# Reading a minibinder interface on ribose 5-phosphate isomerase B

The surface this binder covers on ribose 5-phosphate isomerase B is built from two helices, their neighbouring loops and a little of one strand. It mixes exposed hydrophobic side chains with lysines, arginines and several acids. Against it lies a 72-residue minibinder with three helices.

Target sequence: MRNIVIASDHAGFILKEKLRIYLTKKGFAVKDLGTYSEDRCDYPVYAASLASLISKGKYKEGILICGSGIGVSIVANRFPGVRAALCYNVTIARLSREHNDSNVLVLGSRFVKPALARKIAGIWLNTKFGAGRHKKRLNLIKQIEEELKRK

Starting binder sequence: GLSDEEEDAAAQALFDAFVEDDDEGSELSFLYARAIAEFYKAARAQGLDPKPPSYADRQKRFALRRYKELAQ

A model of the two together, with the target as the first chain:
Amino acid sequence: MRNIVIASDHAGFILKEKLRIYLTKKGFAVKDLGTYSEDRCDYPVYAASLASLISKGKYKEGILICGSGIGVSIVANRFPGVRAALCYNVTIARLSREHNDSNVLVLGSRFVKPALARKIAGIWLNTKFGAGRHKKRLNLIKQIEEELKRK
Amino acid sequence: GLSDEEEDAAAQALFDAFVEDDDEGSELSFLYARAIAEFYKAARAQGLDPKPPSYADRQKRFALRRYKELAQ
Repeated sequence: MRNIVIASDHAGFILKEKLRIYLTKKGFAVKDLGTYSEDRCDYPVYAASLASLISKGKYKEGILICGSGIGVSIVANRFPGVRAALCYNVTIARLSREHNDSNVLVLGSRFVKPALARKIAGIWLNTKFGAGRHKKRLNLIKQIEEELKRK
Repeated sequence: GLSDEEEDAAAQALFDAFVEDDDEGSELSFLYARAIAEFYKAARAQGLDPKPPSYADRQKRFALRRYKELAQ
């Protein structure tokens, strides 16, 4: 059984619920970190909670949702080892896996409707990293992260 | 007056409609989302996991009843 962690702010709540239900029906074990209502909340809290689990290796794959996706993607990418990809279509989702080995899918609920979100998530979850020249570039990203930690 | 089986079928139908609804701004999506948020709030008020392991059936039945109240 494949384990996924999911989170959103209030703007992403409805999409998160619909996507969580869809993935559960597809046989994924989905851990929902919140938010749990449409009450206004601070997206960095939920983005950091999810990104921490990915960064520590507790979960291999995560999905973050907010209004535009931009803010949660900024926060998530501050965590070592997190490769969060904001995906507005299936092509970007596929490339983010094939080329960048993204481990956090980011969606903007204001721009991605539930049917498209299901397609994006499906492609993202089922596309494998291509390795080759892309692995070298991921290693360079890792080196940059290590250099920044020493300071 | 619905039997348990009839209520479960209605709860499942509303749940499926919510999931399939591509218009997050619709009355369906808005009211159903409010109903499930109230379910989560009630669970947290009792010190429980807002997503208990077997919540699927309980959540759907709660959501149906609450959705009907909110839609009136």

The structures and binding outcomes here are all predictions, with no affinity measurements behind them. Each mutant is made from the working design, meaning the best so far, and is compared with it. Swaps are always in the binder.

## Helix 2, helix 3 and the loop between them

We examine binding for the Y40→F mutant, and the prediction is rough parity with the starting design. On binder helix 2, Y40 lies against target F13, E17 and Y36 and hydrogen-bonds to target E17 and R20. Phenylalanine lacks the hydroxyl, loses both bonds and keeps only the contact with target Y36. New contacts elsewhere, such as binder F30 against target E38, may compensate. The tyrosine stays.

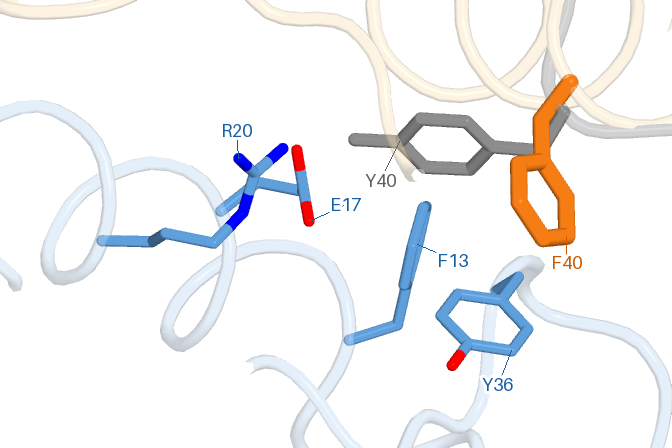
Y40→F beside target F13, E17, R20 and Y36, with the old side chain in gray, the new one in orange and target residues in blue. Dashes in these pictures mark polar contacts in a single prediction; the description keeps to bonds found in a majority of the models.

Once D16→S + A37→K + Y55→F is made, the modelled interaction is weakened. On helix 2, A37 rests against target F13 and S37. The lysine gives up target F13 and forms a salt bridge with target D39, while binder Y40 loses its own contact with target F13 and its hydrogen bond to target E17. Binder position 16 only grazes target K25 either way, and position 55 loses a faint contact with target R20. Crowding near target F13 is plausible, but the three swaps cannot be separated, and none is kept.

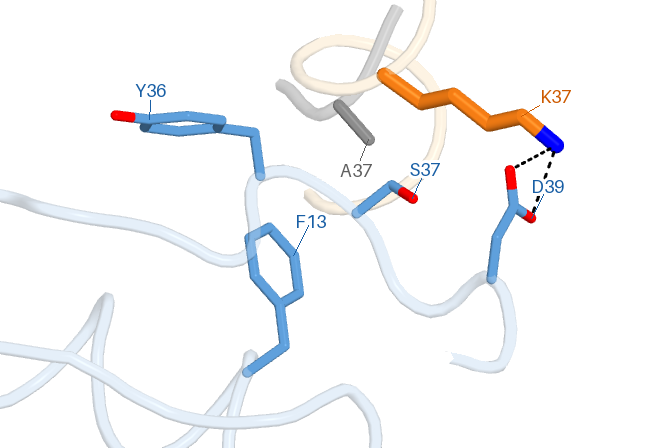
A37→K with target F13, Y36, S37 and D39.

Predicted affinity for the K51→D mutant stays about the same. This loop lysine forms salt bridges with target E17 and D32, but it also sits near the positive charges of target K16 and R20. Aspartate merely brushes target D32, and elsewhere binder E20 gains a salt bridge with target R118. Attraction and repulsion may have roughly cancelled for the lysine, which remains in the working design.

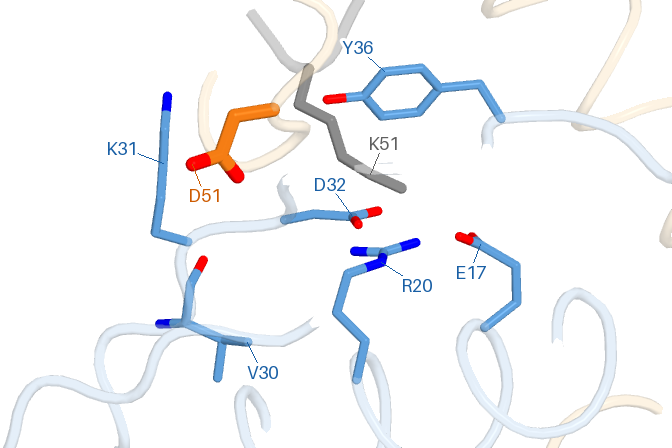
K51→D among target E17, R20, V30, K31, D32 and Y36.

Let's talk about Y55→D, which is predicted to hurt binding. The tyrosine on helix 3 hardly reaches target R20, whereas aspartate forms a salt bridge with it. However, the binder shifts on the surface: its A33 and A37 both come off target F13, and its A37 also leaves target S37. The new charge pair apparently does not pay for the lost packing, and the swap is dropped.

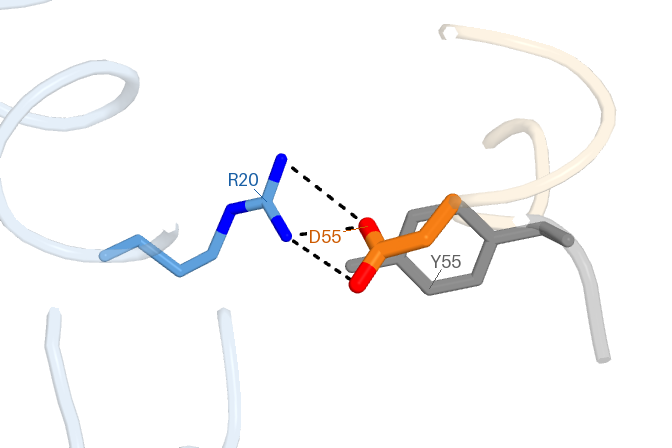
Y55→D next to target R20.

## Around target I14 and K18

For E24→V, the computed result is a gain in binding over the working design. Binder E24 sits in the loop between helices 1 and 2, against target I14 and P114. Valine keeps both contacts and adds target L15, while binder S29 settles against target I14. A compact, branched hydrocarbon plausibly suits this nonpolar patch, at least in this version of the binder. The mutant becomes the working design.

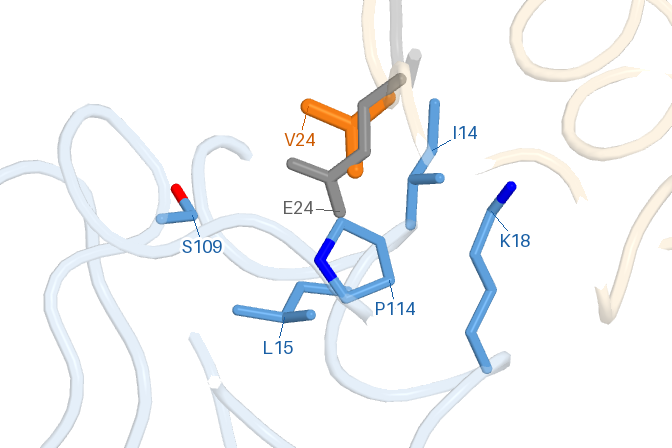
E24→V with target I14, L15, K18, S109 and P114.

With S29→L in place, the predicted interaction is severely undermined. The serine on helix 2 touches target I14 and hydrogen-bonds to target K18. With leucine, the binder cannot be placed reliably on the target, so there are no new contacts to read. The likely explanation is that a larger side chain with no hydroxyl fits poorly in a tight, partly polar spot. Serine is retained.

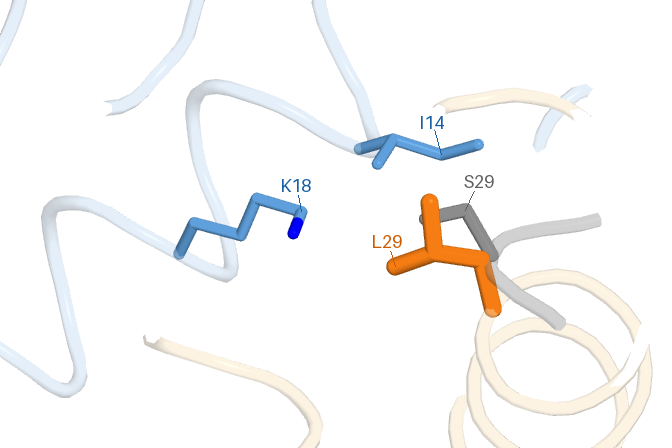
S29→L beside target I14 and K18.

Predicted affinity for the V24→E + Y32→V + P52→D mutant goes up. The restored glutamate lies against target I14, L15 and P114, as valine did, and also hydrogen-bonds to the backbone of target L15. Binder positions 32 and 52 make no consistent contact with the target before or after. Yet helix 1 engages more fully: its D16 forms a salt bridge with target K25, and its V19 reaches target K18 and Y22. Helix 2 gives up some packing on target F13, I14 and Y36.

The swaps at 32 and 52 may act indirectly, through the binder's shape or seating, but no single swap can be given the credit. All three are carried into the working design.

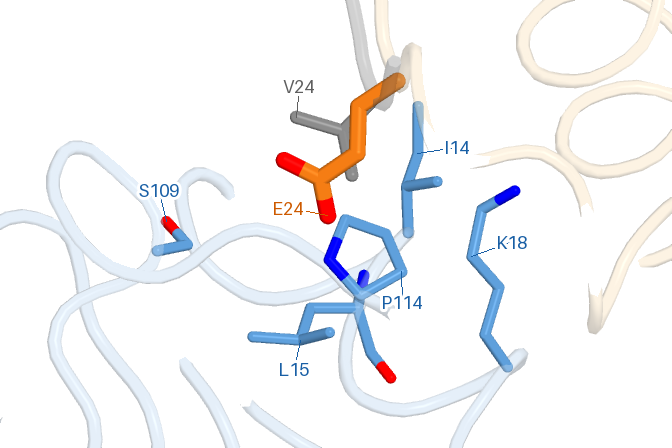
V24→E with target I14, L15, K18, S109 and P114.

## The loop facing target K113 to A115

Consider E20→D + D22→E + A33→E, which is expected to hurt binding. Binder position 20 keeps its salt bridge with target R118. Position 22 keeps its hydrogen bond to the backbone of target A115, though its packing moves from target K113 to P114 and A115. On helix 2, A33 touches only target I14, while glutamate there also reaches target F13 and E38, bringing two negative charges together. That repulsion is a reasonable suspect, but it is not tested alone. The set is discarded.

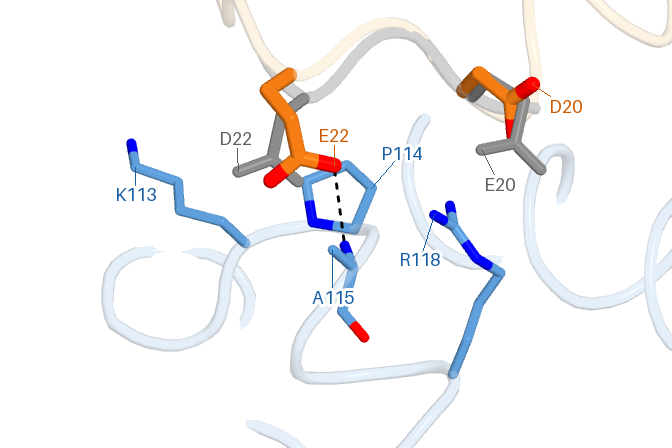
D22→E + E20→D with target K113, P114, A115 and R118.

When we look at binding for D22→L, the prediction is a loss relative to the working design. The aspartate rests against target K113 and hydrogen-bonds to the backbone of target A115, near the start of a helix, where exposed amides commonly welcome a carboxylate. Leucine touches target A115 but has no side-chain atom to make that bond, which probably accounts for the loss. Aspartate stays.

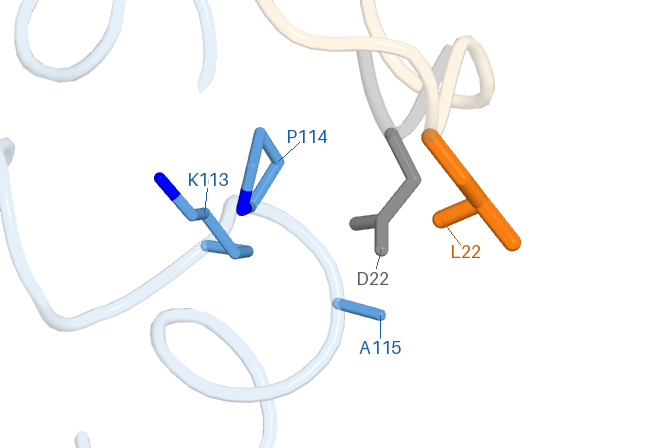
D22→L beside target K113, P114 and A115.

## Along the three binder helices

After V32→T, the modelled interaction is essentially preserved. Neither side chain at this helix 2 position makes a lasting contact with the target. The two are similar in shape, and exchanging a methyl for a hydroxyl seems to go unnoticed at the interface. The working design keeps valine.

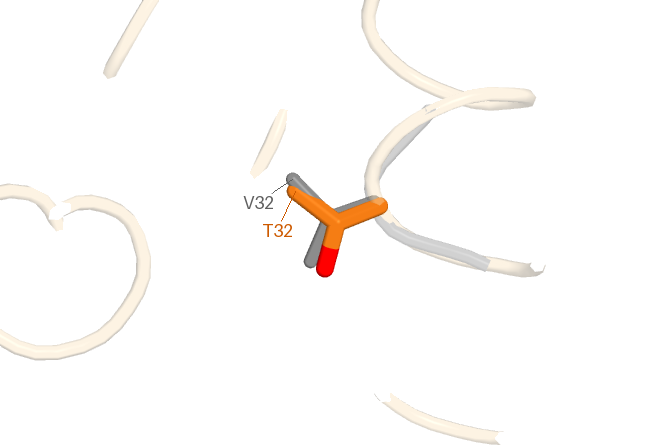
V32→T, with no target residue near enough to be drawn.

Computed affinity for the D16→T + E20→D + R44→S mutant is about unchanged. On helix 1, the salt bridges from D16 to target K25 and from E20 to target R118 both fade to glancing contacts. On helix 2, position 44 loses its marginal contact with target Y36. Salt bridges compete with water and often contribute little overall, which may be the case here. These swaps are not carried forward.

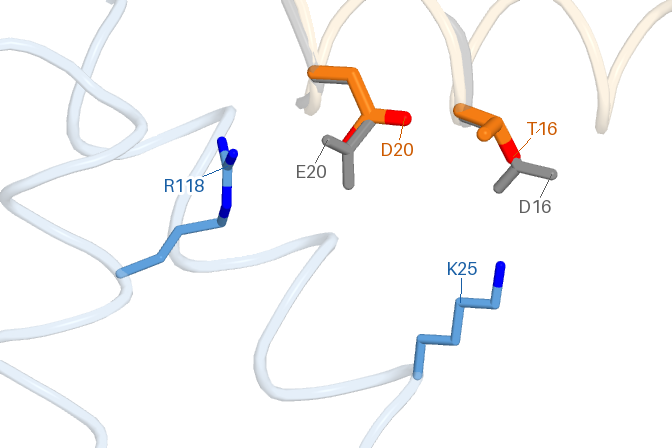
D16→T + E20→D with target K25 and R118.

Take Q59→M, which makes no clear difference to predicted binding. The glutamine on helix 3 hydrogen-bonds to target R20, and methionine lies against the same arginine instead. Arginine offers both a polar tip and an aliphatic stem, so one kind of contact may stand in for the other. Glutamine remains.

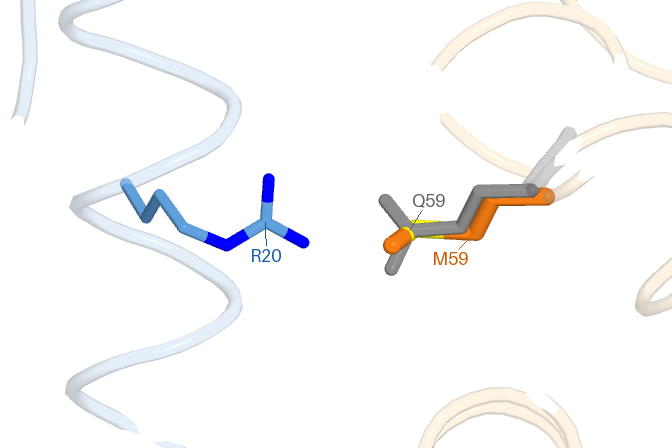
Q59→M next to target R20.

Binding for the R44→M mutant is computed to be about level with the working design. The arginine only skims target Y36, while methionine settles against it. Elsewhere, binder V19 loses contact with target K18. The added packing appears to bring little net benefit, and the swap is set aside.

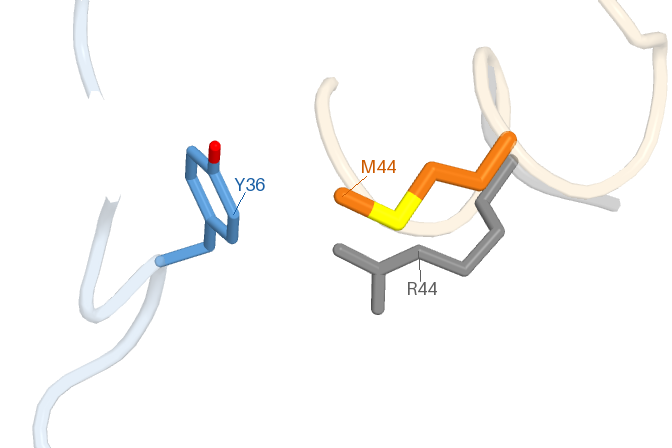
R44→M next to target Y36.

Once D22→Y + R44→M + Q59→D is made, the predicted interaction is greatly weakened. Tyrosine at binder position 22 loses the hydrogen bond to the backbone of target A115 and only grazes target K113 and P114. Aspartate at 59 loses the hydrogen bond to target R20, and methionine at 44 again lies against target Y36.

R44→M is neutral alone, so suspicion falls on the other two swaps or on the combination. A cost at position 22 would agree with the leucine result, though its share is unknown. The working design is unchanged.

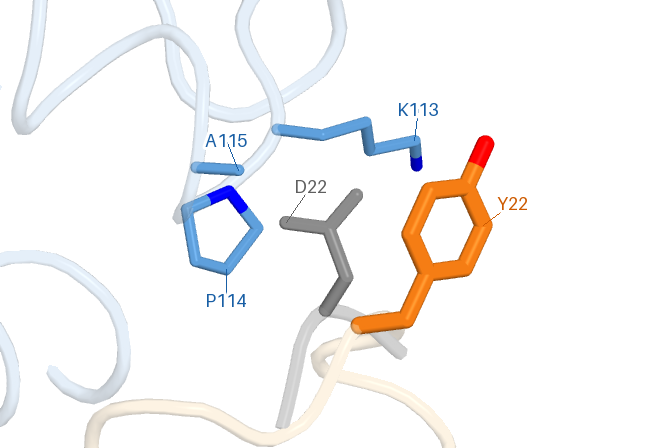
D22→Y beside target K113, P114 and A115.

## The target helix from F13 to K25

Predicted affinity for the E24→A mutant holds about steady. Alanine gives up the loop's packing on target L15 and P114 and the hydrogen bond to the backbone of target L15, leaving a light touch on target I14. Binder A33 regains target F13, which may offset some of this. The glutamate seems less important than its contacts suggest, as the earlier valine mutant also implies, but it stays in place.

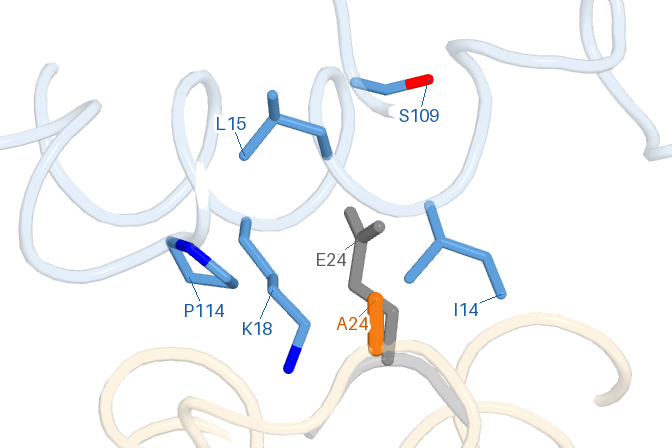
E24→A with target I14, L15, K18, S109 and P114.

Let's turn to V19→M, which leaves modelled binding much as it is. On helix 1, valine contacts target K18, I21 and Y22, while the longer methionine contacts target I21, Y22 and K25. The backbone hydrogen bond to target R118 survives, although binder E20 loses its salt bridge to that arginine. The site appears to accept either hydrophobic shape, and valine is kept.

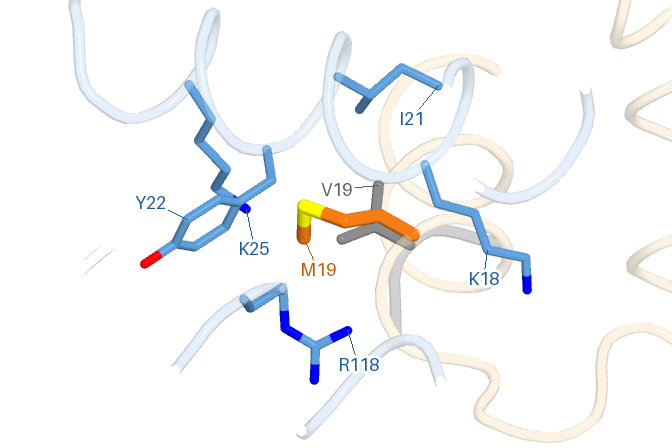
V19→M among target K18, I21, Y22, K25 and R118.

For A37→F, the predicted result is a loss of binding relative to the working design. Alanine and phenylalanine both lie against target F13 and S37, so the contacts do not explain the difference. The ring may be too bulky where helix 2 approaches the target, which would also fit the earlier mutant with lysine here. Alanine stays.

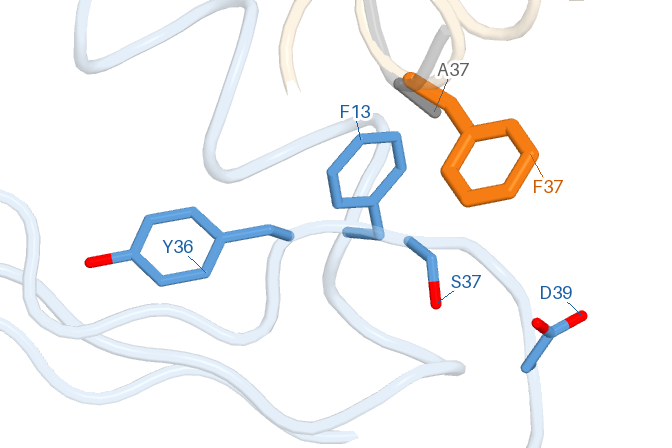
A37→F with target F13, Y36, S37 and D39.

## The interface as a whole

The best design overall is the one produced by V24→E + Y32→V + P52→D.

Final binder sequence: GLSDEEEDAAAQALFDAFVEDDDEGSELSFLVARAIAEFYKAARAQGLDPKDPSYADRQKRFALRRYKELAQ

Its interface is modelled with confidence, and its predicted binding is far better than that of the starting design. Because position 24 returns to glutamate, the net change is just Y32→V + P52→D. Neither residue holds a steady contact with the target, so their benefit is presumably indirect, and the contacts leave its mechanism open.

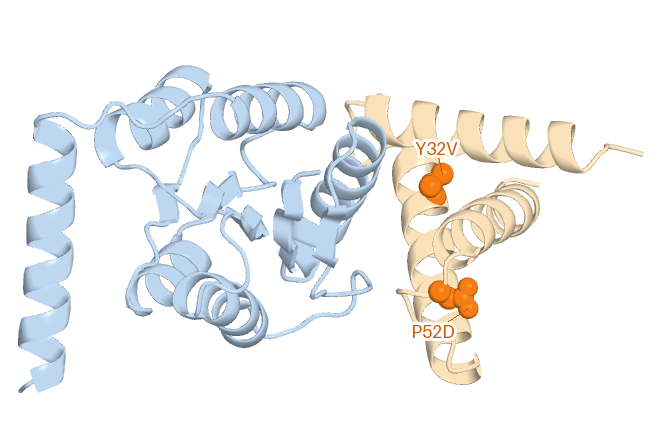
The whole final complex, with the target in pale blue, the binder in pale orange and the side chains that differ from the start as orange spheres.

The predictions favor a binder that covers the target helix from F13 to Y22 with mostly hydrophobic side chains. Binder F15, F18 and V19 gather around target I21, while binder A33, I36, A37 and Y40 cover target F13, I14 and E17. The case for binder F15, F18 and I36 rests on contacts alone, since they are never swapped. Position 19 accepts valine or methionine, and position 40 accepts tyrosine or phenylalanine.

Beside that packing, the models favor two short polar side chains: serine at binder position 29, bonded to target K18, and aspartate at 22, bonded to the backbone of target A115. They also favor alanine at 37 and, less certainly, at 33. Binder positions 24, 44 and 51 are more forgiving, position 59 tolerates methionine, and the salt bridges from 16 and 20 appear dispensable.

The predictions argue against bulky hydrophobic side chains at binder positions 22, 29 and 37, and tentatively against an acid next to target E38. They also disfavor gaining a salt bridge at the price of lifting helix 2 off target F13.